The target is a bacterial protein annotated as containing a putative restriction endonuclease domain. The site spans its N-terminal helices, a run of strands and the adjoining loops.

Target sequence: MDWSEIVDNPYLQDLPFKIEQDRYGNILMSPASNWHGRIQVRLAKRLERELSGGEAFVECSVQTAEGVKVPDVVWQSDAHFAVHGDTTPMTVAPEICVEVLSPRNSRAEMDEKRALYLAAGAVEVWSCDKTGKMEFFDLSGQLAESKLAPGFPSHIV

Starting binder, a 67-residue minibinder: GFSEEMFVFTQEELEKFFSDPEVSEKLKKALRIVREESDDDDDEEEKAMARFGAFVIELYQEYARKQ

Here is the predicted structure of the unmutated complex.
């Protein structure tokens, strides 16, 4: 099933669902809260403050080995955009992919998504919980701070 | 099957369920009520959206029985 058909479905446009797809083409849906969106905007603003030569944006769909997944916030360099664009879904993940964790997200779900984003081409995968606590990972494992954005704090407000 | 916070639909199931006018009306009404019940407290909003998710599951089960 084509991801663009799911994204453009008129019956979903007014409902607050985060939508992803599994490798079988099934549609995975979960309700989204306004606080989650507020944190996404804060992260995007801070990424734009700490990094240059690219753009932060939200709800970027990425083709992965386990279907289409949607990092909550990404950073895409101008060089990455020049090669890959901003297609729906992206076939190569932007350099930084960030998940905003709700209390209901399991660690196993986050570990799986991190592996999928890294395999899809992300350089770093971050998480931000509801309190603003940041964790940073790359292929080597957890980082004390981002290598791509070394000024980015371990806790955002 | 799905988790408590995640629903899994085939494309056919999604299109049939969400395009049904009664379902669409009930979902919009429920969402309005849930948002009115939650104030600006982030923890209360999270609980309210969980209740909305549970309502979606219940509504789908009722819808499926009628088909």

The binder pairs a short strand with target I27 and M29, sets its first helix against target L12, and brings acidic residues of its third helix to target S33, N34 and W35. All structures and binding outcomes here are computed, and none is measured. Each variant is compared with the working design, the best so far, which begins as the starting binder.

From what the model says, F18I, S19W and M49V together likely diminish binding. No reliable pose emerges. Binder F18 fills a hydrophobic patch of target L12, L15, F17 and M29, S19 touches target Y11, and M49 lies against target P16, P31 and S33. The smaller, branched isoleucine and valine may underfill their sites, while tryptophan may crowd its own.

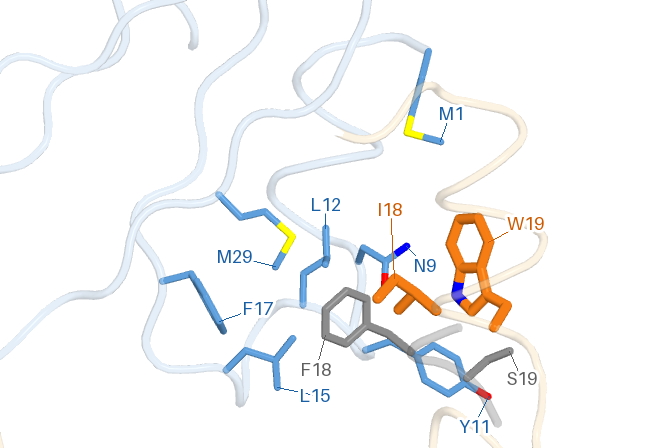
F18I and S19W near target Y11, L12 and F17, with old side chains gray, new ones orange and target residues blue. These views use one predicted model apiece and draw its polar contacts as dashes; the text follows the consensus of the predictions, so the two can differ.

The predicted effect of M6F, L14E and E45F on binding is a large reduction. The model cannot settle on a complex. Glutamate puts a charge where binder L14 meets the nonpolar target L12 and I27, and phenylalanine cannot make E45's hydrogen bonds to target N34 and W35. Either could matter, as could the ring replacing M6 beside target L28.

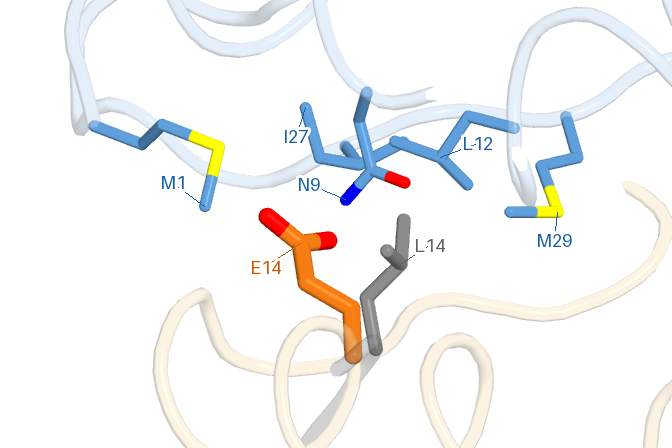
L14E with target L12, I27 and M29.

The D42P, D43S and E46H replacements are roughly neutral for predicted affinity, so the working design stays. Salt bridges to target R38, K130 and R104 disappear, and H46 rests on target P16. The pose shifts, adding hydrogen bonds to target E109 and N26 that may compensate.

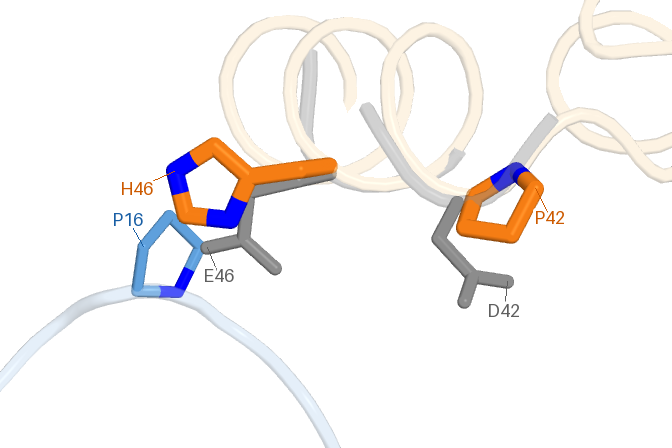
E46H and D42P with target P16, the old binder overlaid on the new pose.

Scored the V8D and F9Q variant; the computed verdict is strongly detrimental. Its placement is uncertain. Both replacements fall in the binder's strand, where V8 touches target N26 and L28, and F9 pairs with the backbone of target I27 while covering M29. Polar side chains probably serve this hydrophobic stretch poorly.

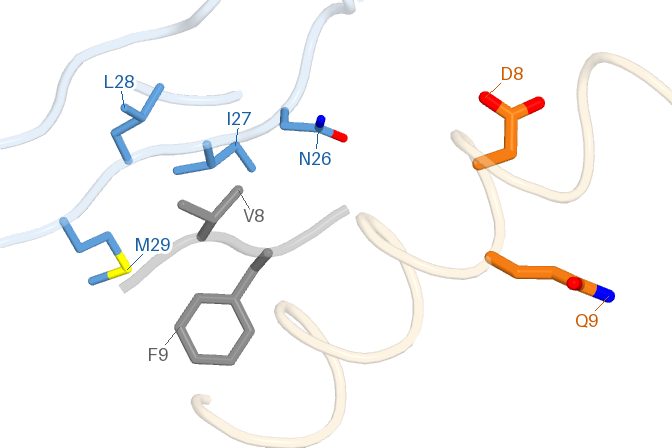
V8D and F9Q beside target N26 through M29, overlaid on the earlier pose.

E5R with E45D may render the binder less potent at binding the target. No dependable complex is predicted. Arginine turns binder E5's salt bridge with target R104 into a likely repulsion. Aspartate keeps E45's charge but may be too short to reach the backbone of target N34 and W35.

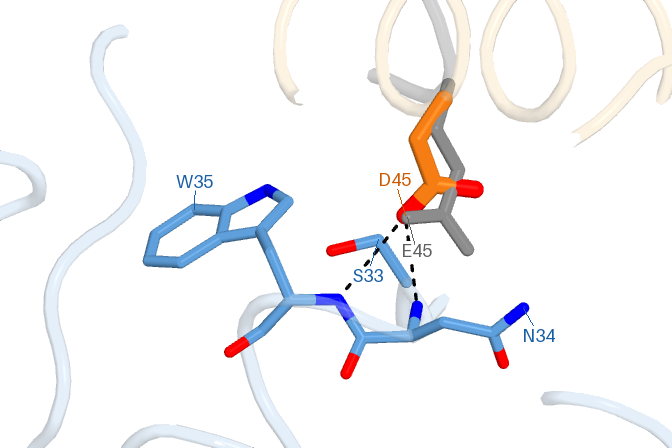
E45D with target S33, N34 and W35.

Predicted binding after E15D, S19P and F52I: much reduced, tentatively. The model finds no convincing arrangement. Binder E15 only grazes target N9, so the likelier causes are proline disturbing the first helix beside target Y11, or the loss of F52's ring against target F17.

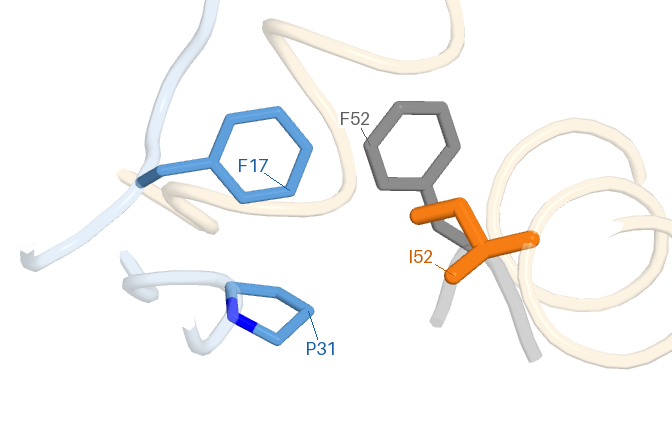
F52I with target F17 and P31, overlaid on the earlier pose.

According to the model, E5D, Q11E and L14Y likely enhance binding greatly. Where binder L14 touched target L12 and I27, tyrosine also reaches M1, I6 and M29, and hydrogen-bonds to N9 and the I6 backbone. A ring with a polar tip seems well suited to this pocket. Binder E11 trades simple contact with target M1 for hydrogen bonds to its backbone and to Q21, while D5 keeps the salt bridge to target R104. The credit cannot be divided, and all three are carried into the working design.

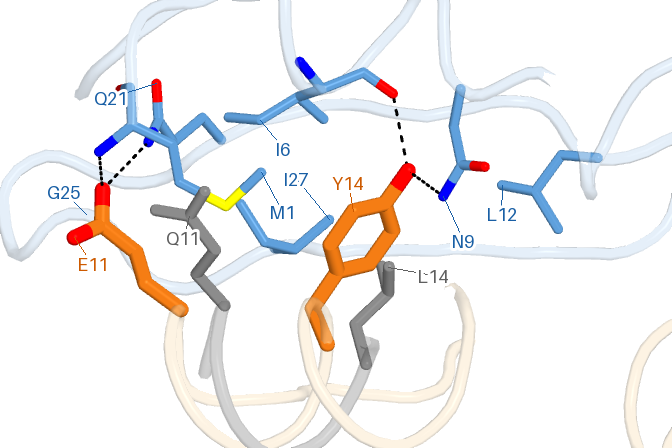
L14Y and Q11E among target M1, I6, N9, L12, Q21 and I27.

The modelled effect of D5R, E45R and F52Y on binding is a large reduction. The pose shifts. Binder R5 loses the bridge to target R104, and R45 leaves target N34 and W35 for a salt bridge with D14. Binder Y52 moves from target F17 and P31 to Y11 and L15. The new contacts apparently do not repay the old.

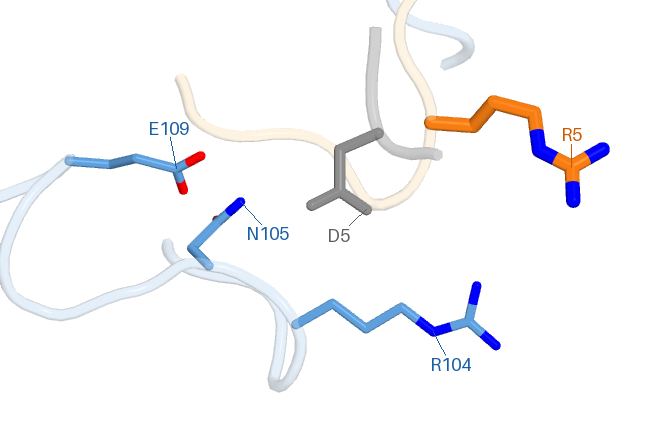
D5R with target R104, N105 and E109.

The T10V and E11R replacements sharply reduce predicted affinity. The binder has no well-defined position. Its T10 makes little contact, whereas E11 hydrogen-bonds to target Q21 and the M1 backbone. A long, positive arginine is probably a poor substitute there.

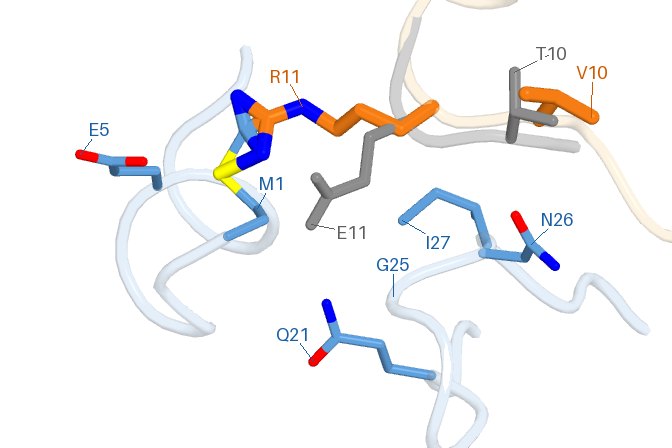
E11R and T10V near target M1, Q21, N26 and I27.

Scored the F7H and Y14F variant; the prediction is strongly detrimental. Binder F14 keeps the tyrosine's packing but loses both hydrogen bonds, to target I6 and N9. Binder H7 keeps its backbone pairing with target M29 but no longer packs against M29 or P31. The hydroxyl at 14 and a nonpolar side chain at 7 may both matter.

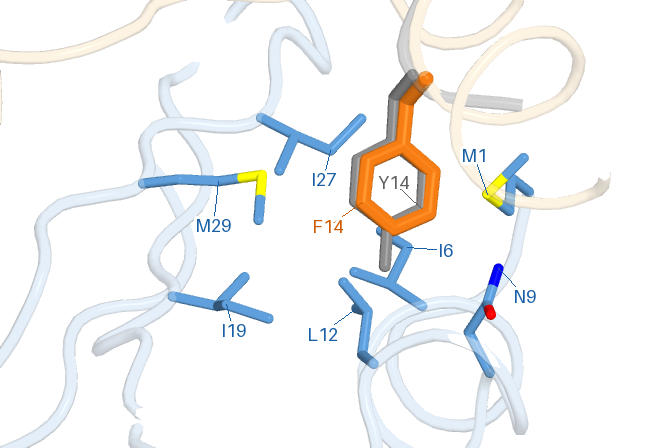
Y14F among target I6, N9, L12, I27 and M29.

F7M with V8P may make the binder more potent at binding the target, by prediction. Binder M7 retains backbone pairing and packing with target M29, though it gives up P31. Binder P8 only brushes target I27 and L28, where valine touched N26. Meanwhile binder M6 gains contact with target E20, M29 and S30, so the benefit may come from a reseated strand. Both replacements join the working design.

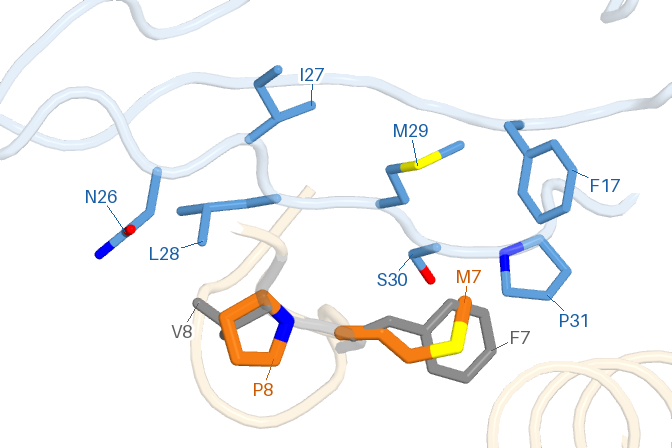
F7M and V8P along target N26 through P31.

Computed binding after S19N and E45D: much reduced, tentatively. No trustworthy pose results. Asparagine enlarges the binder residue beside target Y11, and aspartate again shortens the one bonded to the target N34 and W35 backbone. E45D is common to two weaker variants, which casts suspicion on it without isolating it.

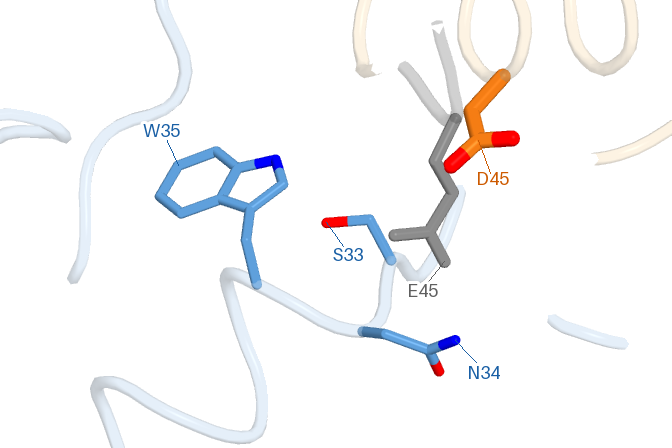
E45D beside target S33, N34 and W35.

From what the model says, M6D and Y14L likely diminish binding greatly. The complex is not predicted with confidence. Leucine removes the ring and hydroxyl that engage target I6 and N9. Aspartate at binder position 6 replaces methionine's broad packing with a negative charge near target E20, a plausible repulsion.

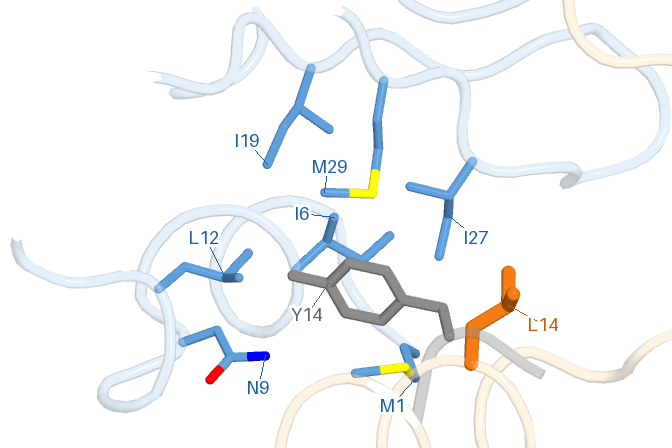
Y14L near target I6, N9 and L12, overlaid on the earlier pose.

The expected effect of F18L and D43E on binding is a large reduction. The docking is uncertain. Glutamate keeps the charge that binder D43 offers target K130, a bridge given up earlier at no net cost. The likelier loss is F18's ring against target L12, F17 and M29.

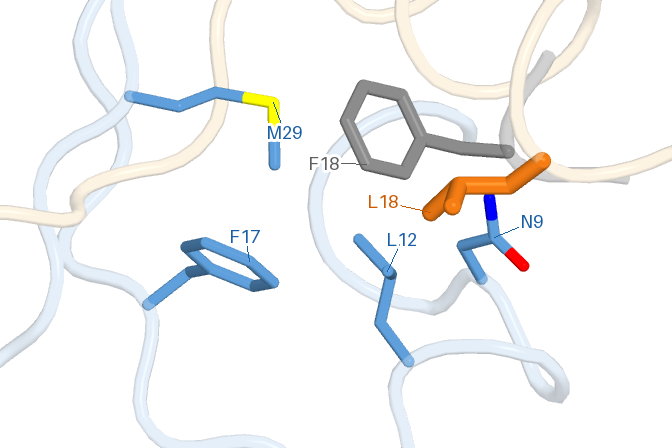
F18L with target L12, F17 and M29, overlaid on the earlier pose.

The F9L and E45G replacements greatly reduce modelled affinity. No clear binding mode remains. Leucine may cover target M29 less well than binder F9. Glycine removes the side chain bonded to target N34 and W35 and may also loosen the binder's third helix.

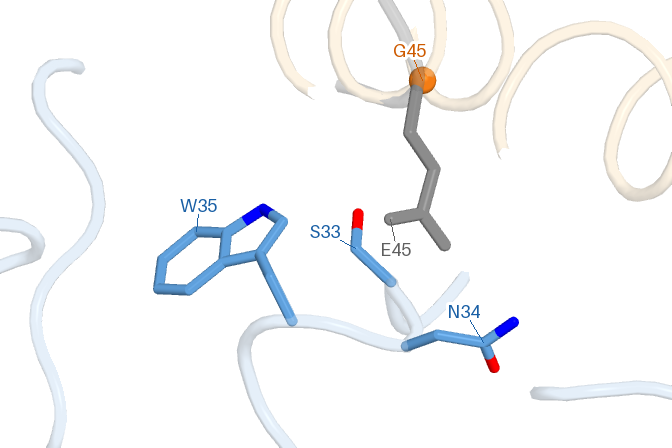
E45G with target S33, N34 and W35, overlaid on the earlier pose.

Scored the R35N, E45R and V56Y variant; the modelled verdict is strongly detrimental. The model cannot place it reliably. Binder R35 has only a glancing contact, but arginine at 45 cannot accept backbone hydrogen bonds as glutamate does. Tyrosine may also be too bulky where binder V56 meets target F17.

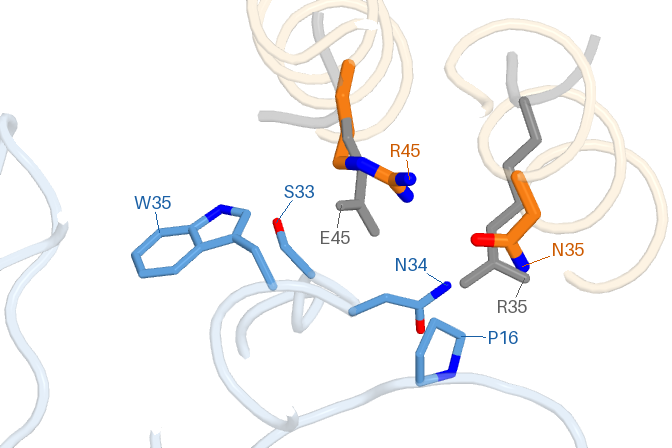
E45R and R35N near target P16, N34 and W35, overlaid on the earlier pose.

E4P, M6Q and S19N may leave the binder about equally potent in the model, and they are not carried forward. Binder P4, like E4, hardly touches the target. Binder Q6 keeps target L28 and exchanges its other packing for a hydrogen bond to E20. Binder N19 swaps contact with target Y11 for a hydrogen bond to N9. Its tolerance here points further toward E45D in their earlier pairing.

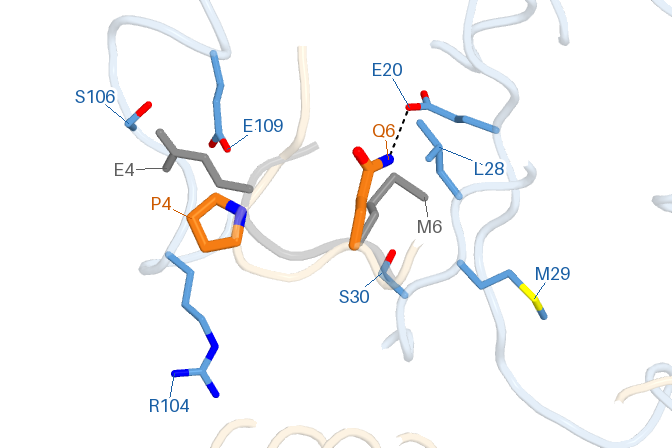
M6Q and E4P near target E20, L28, R104 and E109.

Predicted binding after F2L and M6Q: unchanged, tentatively. Binder L2 gives up F2's contact with target E109, Q6 again bonds to target E20, and binder G1 gains a backbone hydrogen bond to target E112. These exchanges seem to balance, and the working design stays.

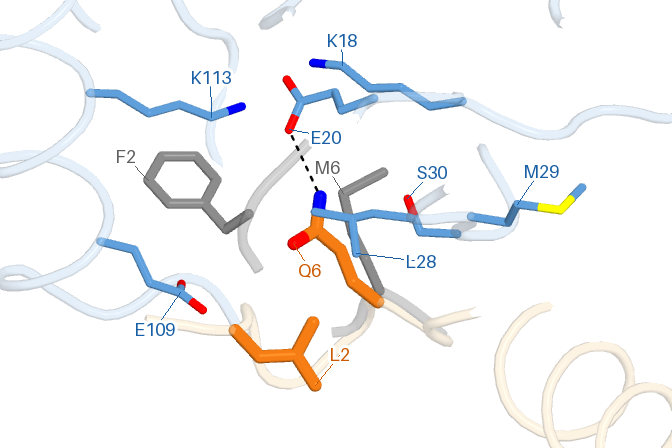
M6Q and F2L near target E20, L28 and E109.

The best design overall carries E5D, F7M, V8P, Q11E and L14Y. It has a confidently modelled interface and is predicted to bind far better than the start.

Final sequence: GFSEDMMPFTEEEYEKFFSDPEVSEKLKKALRIVREESDDDDDEEEKAMARFGAFVIELYQEYARKQ

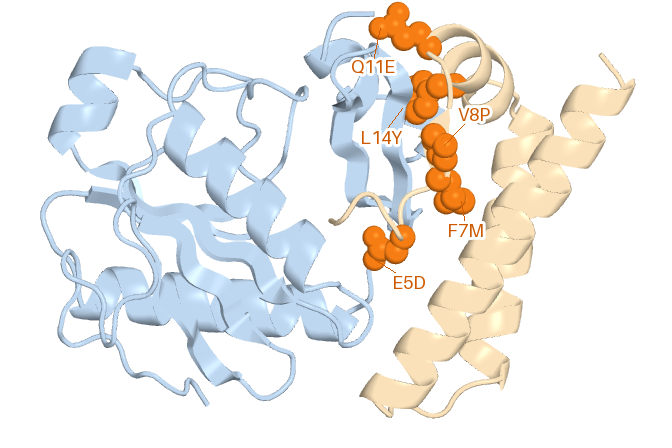
The final complex, with the target pale blue, the binder pale orange and side chains that differ from the start as orange spheres.

The predictions favor a binder strand paired with target I27 and M29, with methionine at 7, proline at 8 and phenylalanine at 9. In the first helix they favor tyrosine at 14, packing in the pocket while bonding to target I6 and N9, and phenylalanine at 18 against target L12, F17 and M29. They also favor acidic side chains at 5, facing target R104, and at 11, by target M1, along with a full-length glutamate at 45 for the target N34 and W35 backbone. Nonpolar binder M49, F52 and V56 cover target P31 and F17.

Binder positions 2, 4, 42, 43 and 46 appear more forgiving, and 6 accepts methionine or glutamine. The predictions disfavor arginine at 5, 11 or 45, acids at 6, 8 or 14, and smaller side chains in place of the rings at 9, 14, 18 and 52. Every variant changes several residues at once, so each preference for a single position remains an inference.